The surface this binder covers is a mix of loops and short helical stretches on a bacterial MPN domain-containing protein, with exposed aromatic side chains set among charged ones. The binder is a 64-residue helical minibinder. All structures and binding outcomes here come from computational prediction, and none has been measured.

Target: MVVEISKHALEGMKEHAERGYPDEVCGVMMGDGGVVSEFAECRNLNTERAHDRYELDPLSFNSADTAAREKNLNIVGIYHSHPDHPARPSETDRVRAWGGWGYLIMSIEKGSLKDSTLWYLNEETGQFERADFSVRD

Starting binder: MKKREEMTAEERLRNGSASLNDLIELAKEKGLNFIEFMEVFGEMIEEGKPYEEFEKMIEEYKAR

Predicted starting complex, target first:
Amino acid sequence: MVVEISKHALEGMKEHAERGYPDEVCGVMMGDGGVVSEFAECRNLNTERAHDRYELDPLSFNSADTAAREKNLNIVGIYHSHPDHPARPSETDRVRAWGGWGYLIMSIEKGSLKDSTLWYLNEETGQFERADFSVRD
Amino acid sequence: MKKREEMTAEERLRNGSASLNDLIELAKEKGLNFIEFMEVFGEMIEEGKPYEEFEKMIEEYKAR
Repeated sequence: MVVEISKHALEGMKEHAERGYPDEVCGVMMGDGGVVSEFAECRNLNTERAHDRYELDPLSFNSADTAAREKNLNIVGIYHSHPDHPARPSETDRVRAWGGWGYLIMSIEKGSLKDSTLWYLNEETGQFERADFSVRD
Repeated sequence: MKKREEMTAEERLRNGSASLNDLIELAKEKGLNFIEFMEVFGEMIEEGKPYEEFEKMIEEYKAR
């Protein structure tokens, strides 16, 4: 499970989410050994439901997977933004989730990051459980 | 022409406009876990196959 996110990765994902406001953005977290050290922006194919549903482009995902492998990293989760909504998973987020992936949700309120929360699916209950993480320099 | 959100996932798969989420939903419907999904997805990409073949590749994977 993710236990640390590097400052570089968190700041990069923050910049992407703030730049995309008021649209929902998404991307991948890349890491090894419970540490997210890199990220990759992905294209959100959804143009009409920007506030509670994202549609991650498979070509962006494949490019991110290739980049991760070149760095000896793995994709360990997904991030996406909630423009003007809380950093909490939606029903759509929950039903789409894989066990073992981390889901970072970034609340962007009036163009600024307000909260970041990390979630894992409990496959026994079918519910998201919030996980703590620390930021590493 | 239909808008993307007016299509079913199967329609998007057949016309090559599927998102990753569309592929995930199909894989979960077919009973794959994440590791199995990544193996089939990786093979599809490595072999240069179009998204419309993804369902067939899942069935072939399950028959192994």

At the start, the binder's second helix runs from target L56 and P58 to W98, while its third helix lies against target F61, N62, W98 and W101. Mutations always refer to the binder, and each candidate is built on and compared with the working design, the best one so far.

The binder bearing K3I+S19E+L20I is predicted to underperform the starting design. Beforehand, K3 grazes target E48, S19 hydrogen-bonds to target E55, and L20 makes a backbone hydrogen bond with target L56 while packing against L56, P58 and F61. The candidate has no reliable pose, but a glutamate beside E55 or a branched isoleucine at 20 could each be unfavorable.

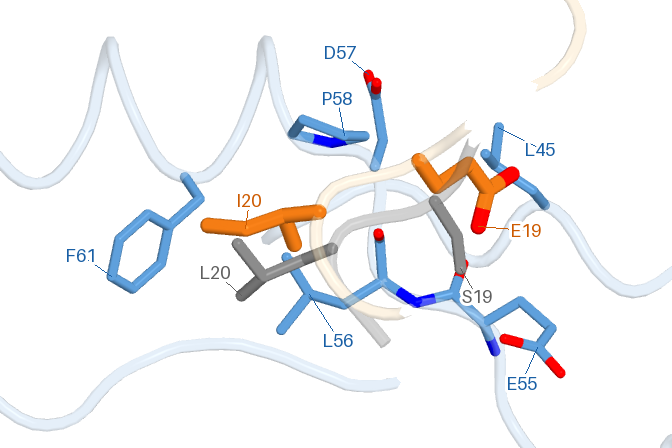
S19E and L20I overlaid on the earlier pose near target E55, L56, P58 and F61, with old side chains gray, new ones orange and target residues blue. In every panel, a dashed line is a polar contact in that particular model; the description keeps to bonds found in a majority of the models.

Introduced into this binder, L20Q+I24V is a predicted setback, with no dependable placement. Glutamine makes position 20 polar where leucine meets a hydrophobic patch, and valine shortens the side chain resting on target W98. Their effects cannot be separated.

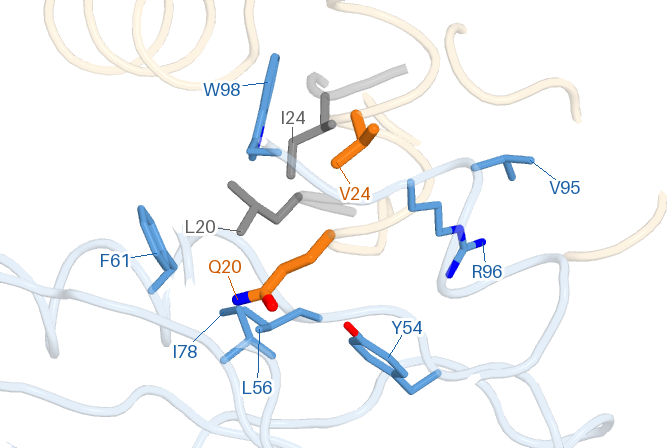
L20Q and I24V overlaid on the earlier pose near target L56, F61 and W98.

Modelled binding under K3H+N21Q is impaired, and the pose is uncertain. K3 is peripheral, but N21, in the second helix, hydrogen-bonds to the backbone of target L56 and leans on R96. Glutamine's extra carbon may put the amide out of register.

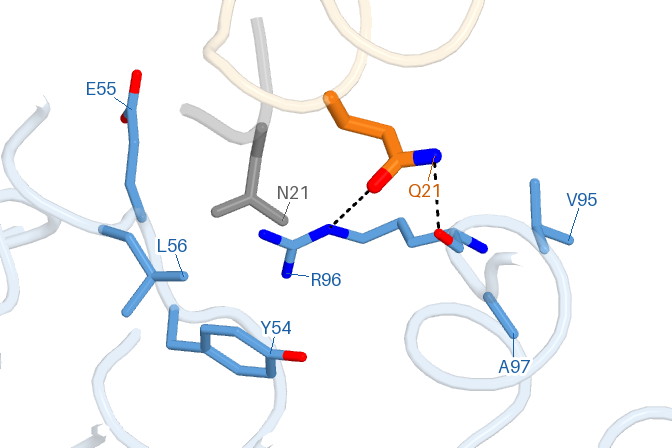
N21Q near target E55, L56 and R96.

Against the working design, G42R is predicted to give a better binder. The glycine in the third helix has no steady contact, whereas arginine forms a salt bridge with target D65 and packs against R69. That reach apparently outweighs both the nearby like charge of R69 and a lost salt bridge between binder E25 and target R96. G42R is carried forward.

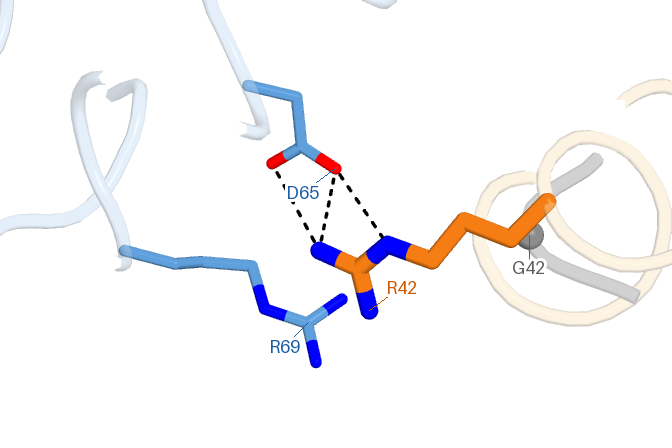
G42R with target D65 and R69.

The binder bearing L23G+N33Y falls behind the working design in the prediction and has no settled pose. Glycine removes L23's packing on target P58 and may loosen the second helix, while tyrosine adds bulk at a loop position that only brushes target W98.

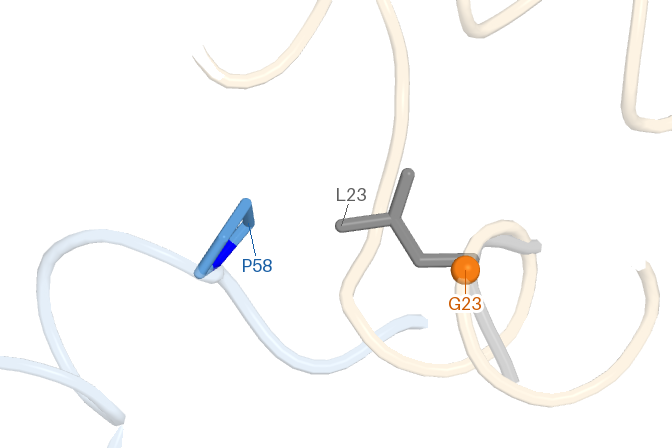
L23G with target P58.

I24A is a large computed setback, leaving no trustworthy pose. Isoleucine packs against target W98, and alanine offers that ring less surface, which this version of the binder seems unable to spare.

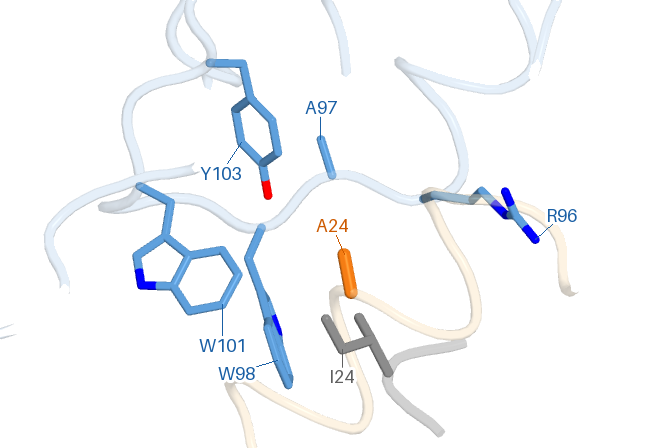
I24A overlaid on the earlier pose near target R96, W98 and W101.

Predicted binding under F34Q is severely impaired, again without a reliable pose. F34, early in the third helix, packs against target W98 and W101. Glutamine probably covers these tryptophans too poorly to replace the ring.

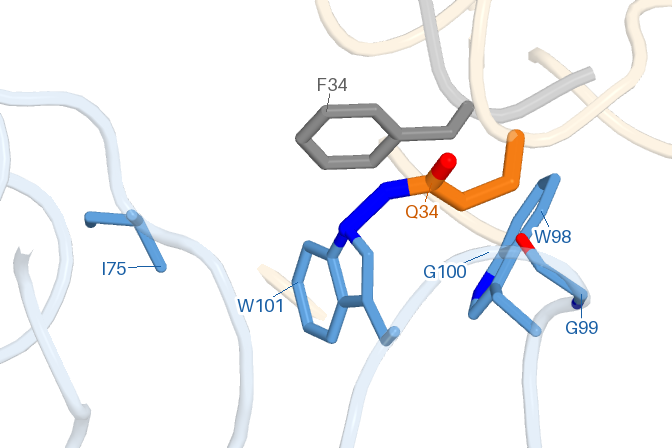
F34Q near target W98, G99, G100 and W101.

E5D+L20R+K28I is predicted to leave a much poorer binder, one that cannot be placed with confidence. Position 5 stays acidic beside target E48, arginine brings charge to L20's hydrophobic patch, and isoleucine cannot make K28's side-chain hydrogen bonds to the backbone of target V95 and A97. Either of the latter two could be costly.

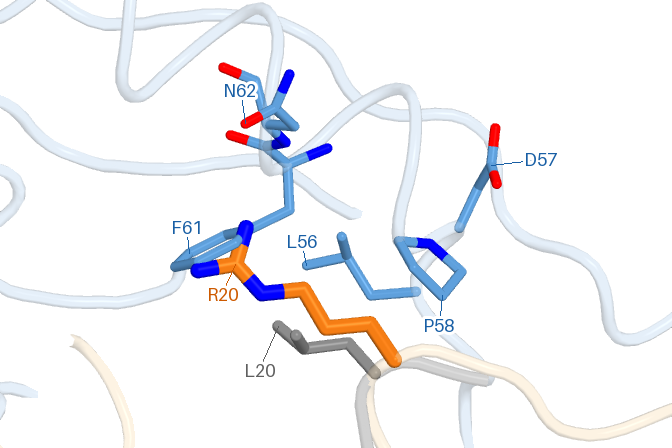
L20R overlaid on the earlier pose near target L56, P58 and F61.

The binder bearing S19T+F34R+I45A is predicted to outperform the working design by a wide margin. T19 keeps the hydrogen bond to target E55 and adds packing on L45. R34 still lies against target W98 and W101, but also reaches G100 and hydrogen-bonds to the backbone of G99. Arginine suits such a site, with a long stem to cover rings and a tip that donates hydrogen bonds. A45 largely withdraws from target N62, binder M38 gains contact with target W101, and binder E5 stops packing on target E48. All three mutations are kept, and the credit belongs to the set.

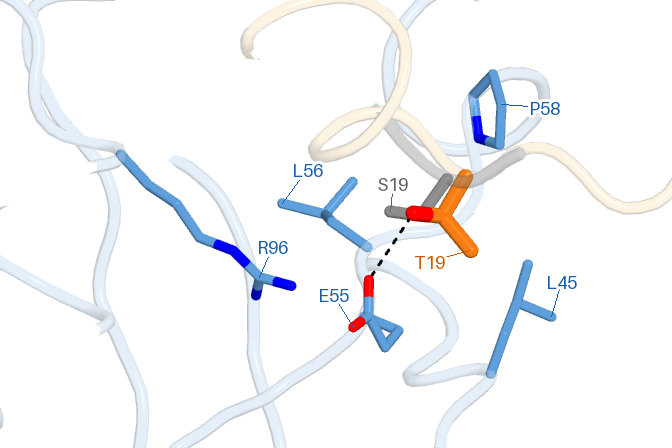
S19T near target L45 and E55.

Introduced into this binder, N21S is a setback for predicted binding. Serine hydrogen-bonds to target R96 but gives up asparagine's bond to the L56 backbone, which suggests that the backbone bond is worth more.

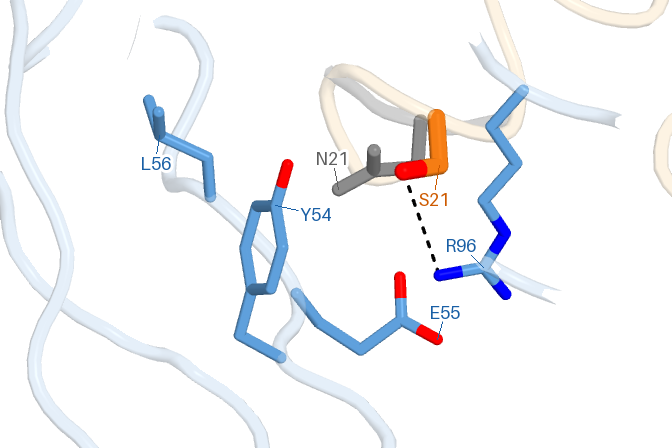
N21S with target L56 and R96.

Computed binding under N33D+R34F is greatly impaired. Position 33 still only skims target W98. Phenylalanine packs on both tryptophans but loses target G99 and G100, and binder N21 loses its bond to target L56. A new salt bridge from binder E39 to target R69 does not make up the difference. The result fits a role for arginine at 34, though the added aspartate may also matter.

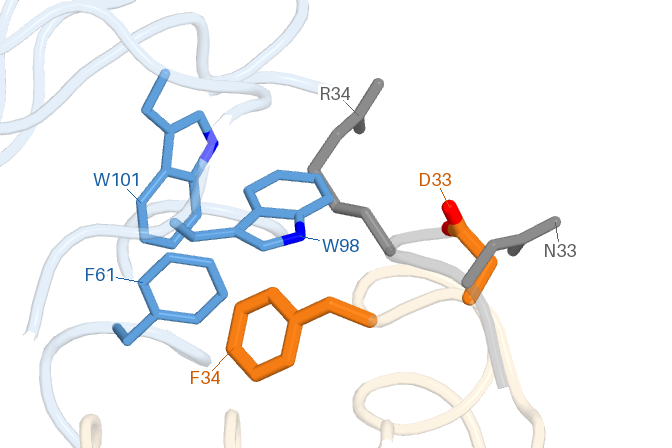
R34F and N33D near target W98 and W101, with the old binder overlaid on the new pose.

L23P+M38L+A45K is expected to leave a far poorer binder. L38 retains methionine's contacts with target F61 and W101, and K45 adds hydrogen bonds to target N62 and T66. However, P23 loses a faint contact with target P58, and binder N21 shifts from the target L56 backbone to E55. Proline may distort the second helix.

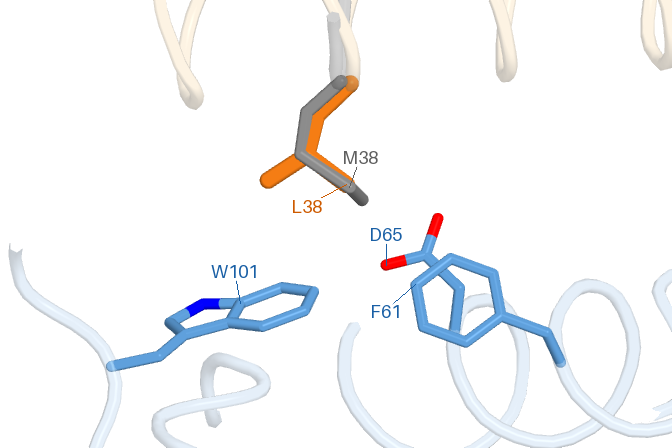
M38L with target F61 and W101.

The binder bearing K28D+F37A does far worse than the working design in the model and finds no convincing pose. Both original residues pack on target W98, and K28 also hydrogen-bonds to the A97 backbone. A short acid and an alanine probably leave that tryptophan poorly covered.

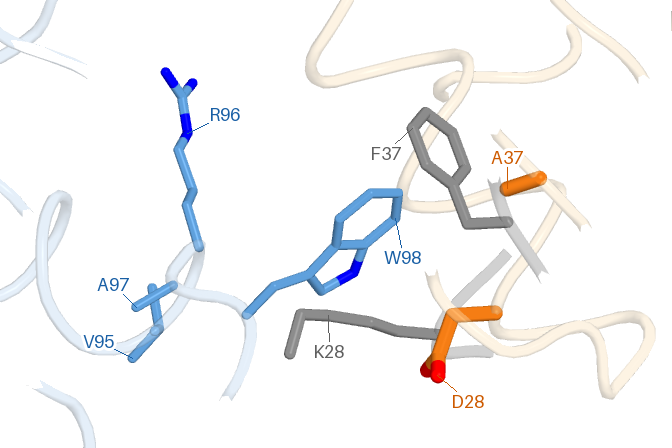
K28D and F37A near target R96, A97 and W98.

L20K+N21S+M38Q is a major predicted setback, with no reliable placement. It repeats the unfavorable serine at 21 and puts polar groups in place of two hydrophobic side chains on target F61, so several losses may add up.

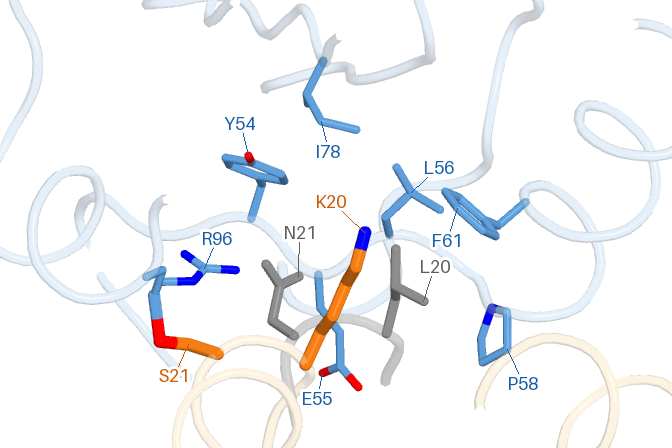
N21S and L20K near target L56, F61 and R96.

Modelled binding under L23V+R34I+A45L is sharply impaired, and the pose is unresolved. L23 and A45 make only marginal contacts, with target P58 and N62 respectively. Isoleucine at 34 cannot supply arginine's hydrogen bond to target G99, a plausible but unisolated cause.

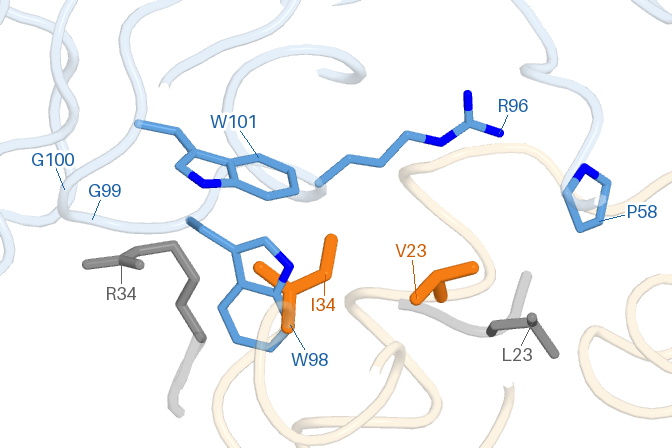
R34I and L23V overlaid on the earlier pose near target P58, W98, G99 and W101.

Against the working design, L32Y+R34I+F41G is predicted to give a much poorer binder. Y32 is as marginal on target W98 as leucine. I34 keeps the tryptophan contacts but loses target G99 and G100, and G41 gives up phenylalanine's packing on target P58, F61 and N62. Binder N21 also leaves target L56, so the damage appears widespread.

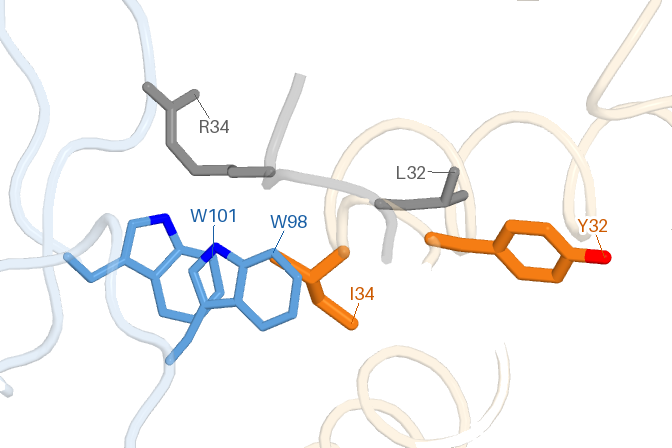
R34I and L32Y near target W98 and W101, with the old binder overlaid on the new pose.

The binder bearing K28F+L32D is predicted to underperform badly and has no dependable pose. Phenylalanine cannot replace K28's hydrogen bond to target A97, and aspartate puts a charge in the binder loop bordering target W98.

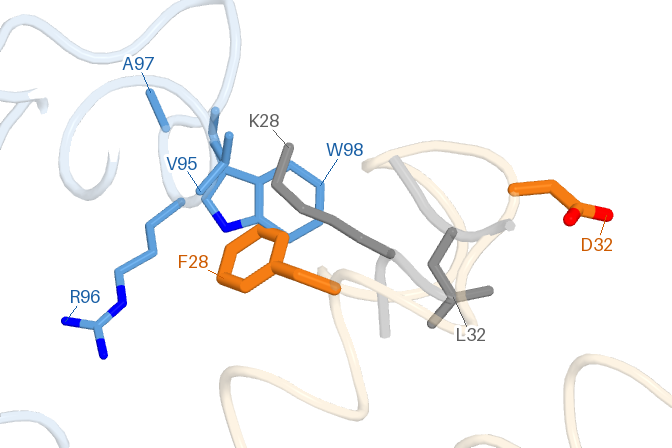
K28F and L32D overlaid on the earlier pose near target R96, A97 and W98.

Introduced into this binder, M1K+I24A is an improvement in predicted binding, and both mutations are kept. Position 1 has no steady target contact before or after. A24 still packs on target W98, and binder K28 gains hydrogen bonds to the backbone of target V95 and R96, although binder A27 loses touch with W98. I24A alone is very damaging in the earlier binder, so its effect seems to depend on context, perhaps because R34 now helps hold this loop. A contribution from M1K cannot be excluded.

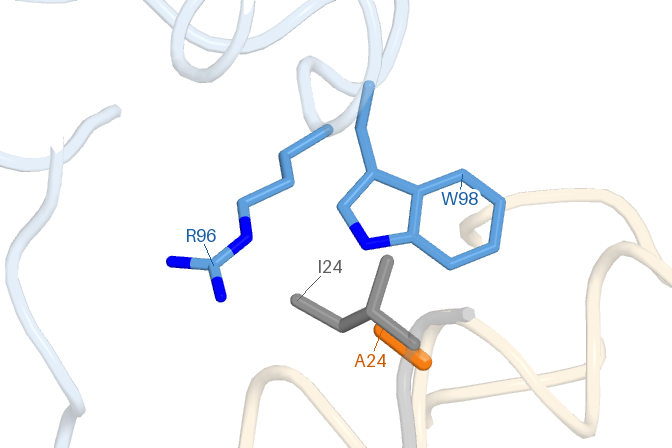
I24A with target R96 and W98.

Computed binding under S17E+M44L is improved, and the pair is retained. Neither position, one in a loop and one in the third helix, steadily contacts the target before or after. Elsewhere, binder L20 regains packing on target P58 and binder Y51 hydrogen-bonds to its backbone, while binder L23 leaves P58 and binder R4 loses a salt bridge with target E55. The contacts do not clearly explain the gain.

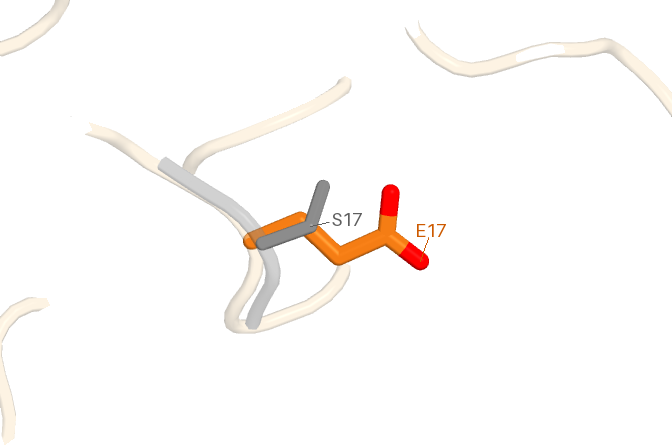
S17E, with no target residue close enough to be drawn.

The best design overall carries M1K+S17E+S19T+I24A+F34R+G42R+M44L+I45A. It is predicted to bind far better than the start, with a confidently modelled interface.

Final binder: KKKREEMTAEERLRNGEATLNDLAELAKEKGLNRIEFMEVFRELAEEGKPYEEFEKMIEEYKAR

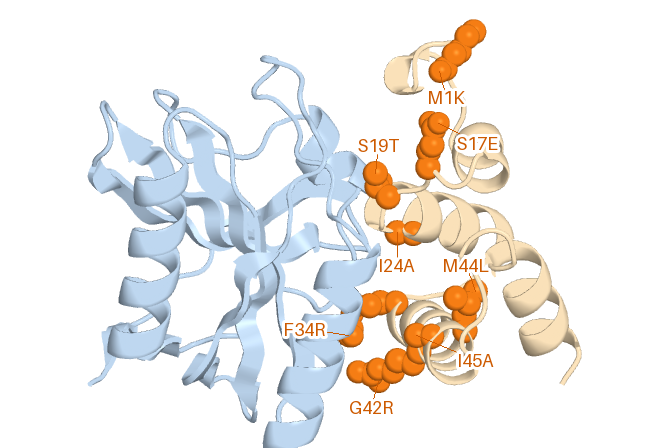
The final complex, with the target pale blue, the binder pale orange and side chains that differ from the start as orange spheres.

The predictions favor a binder that covers two hydrophobic areas and hydrogen-bonds to the backbone beside them. Around target L56, P58 and F61, they favor leucine at binder position 20, supported by hydrophobic M38 and aromatic F41 and Y51, with asparagine at 21 for the L56 backbone and a small hydroxyl side chain at 19 for target E55. Around target W98 and W101, they favor binder F37 together with long basic side chains, K28 and R34, that both cover the rings and reach backbone groups. Alanine at 24 is favored only in the later setting. At the edge, arginine at 42 pairs with target D65, and binder E46 pairs with target R69.

The predictions argue against shortening N21 or placing glutamine at 34. Less certainly, because these were tried only in combinations, they disfavor polar or charged residues at 20, losing the basic tips at 28 and 34, stripping the rings from 37 and 41, and putting glycine or proline at 23.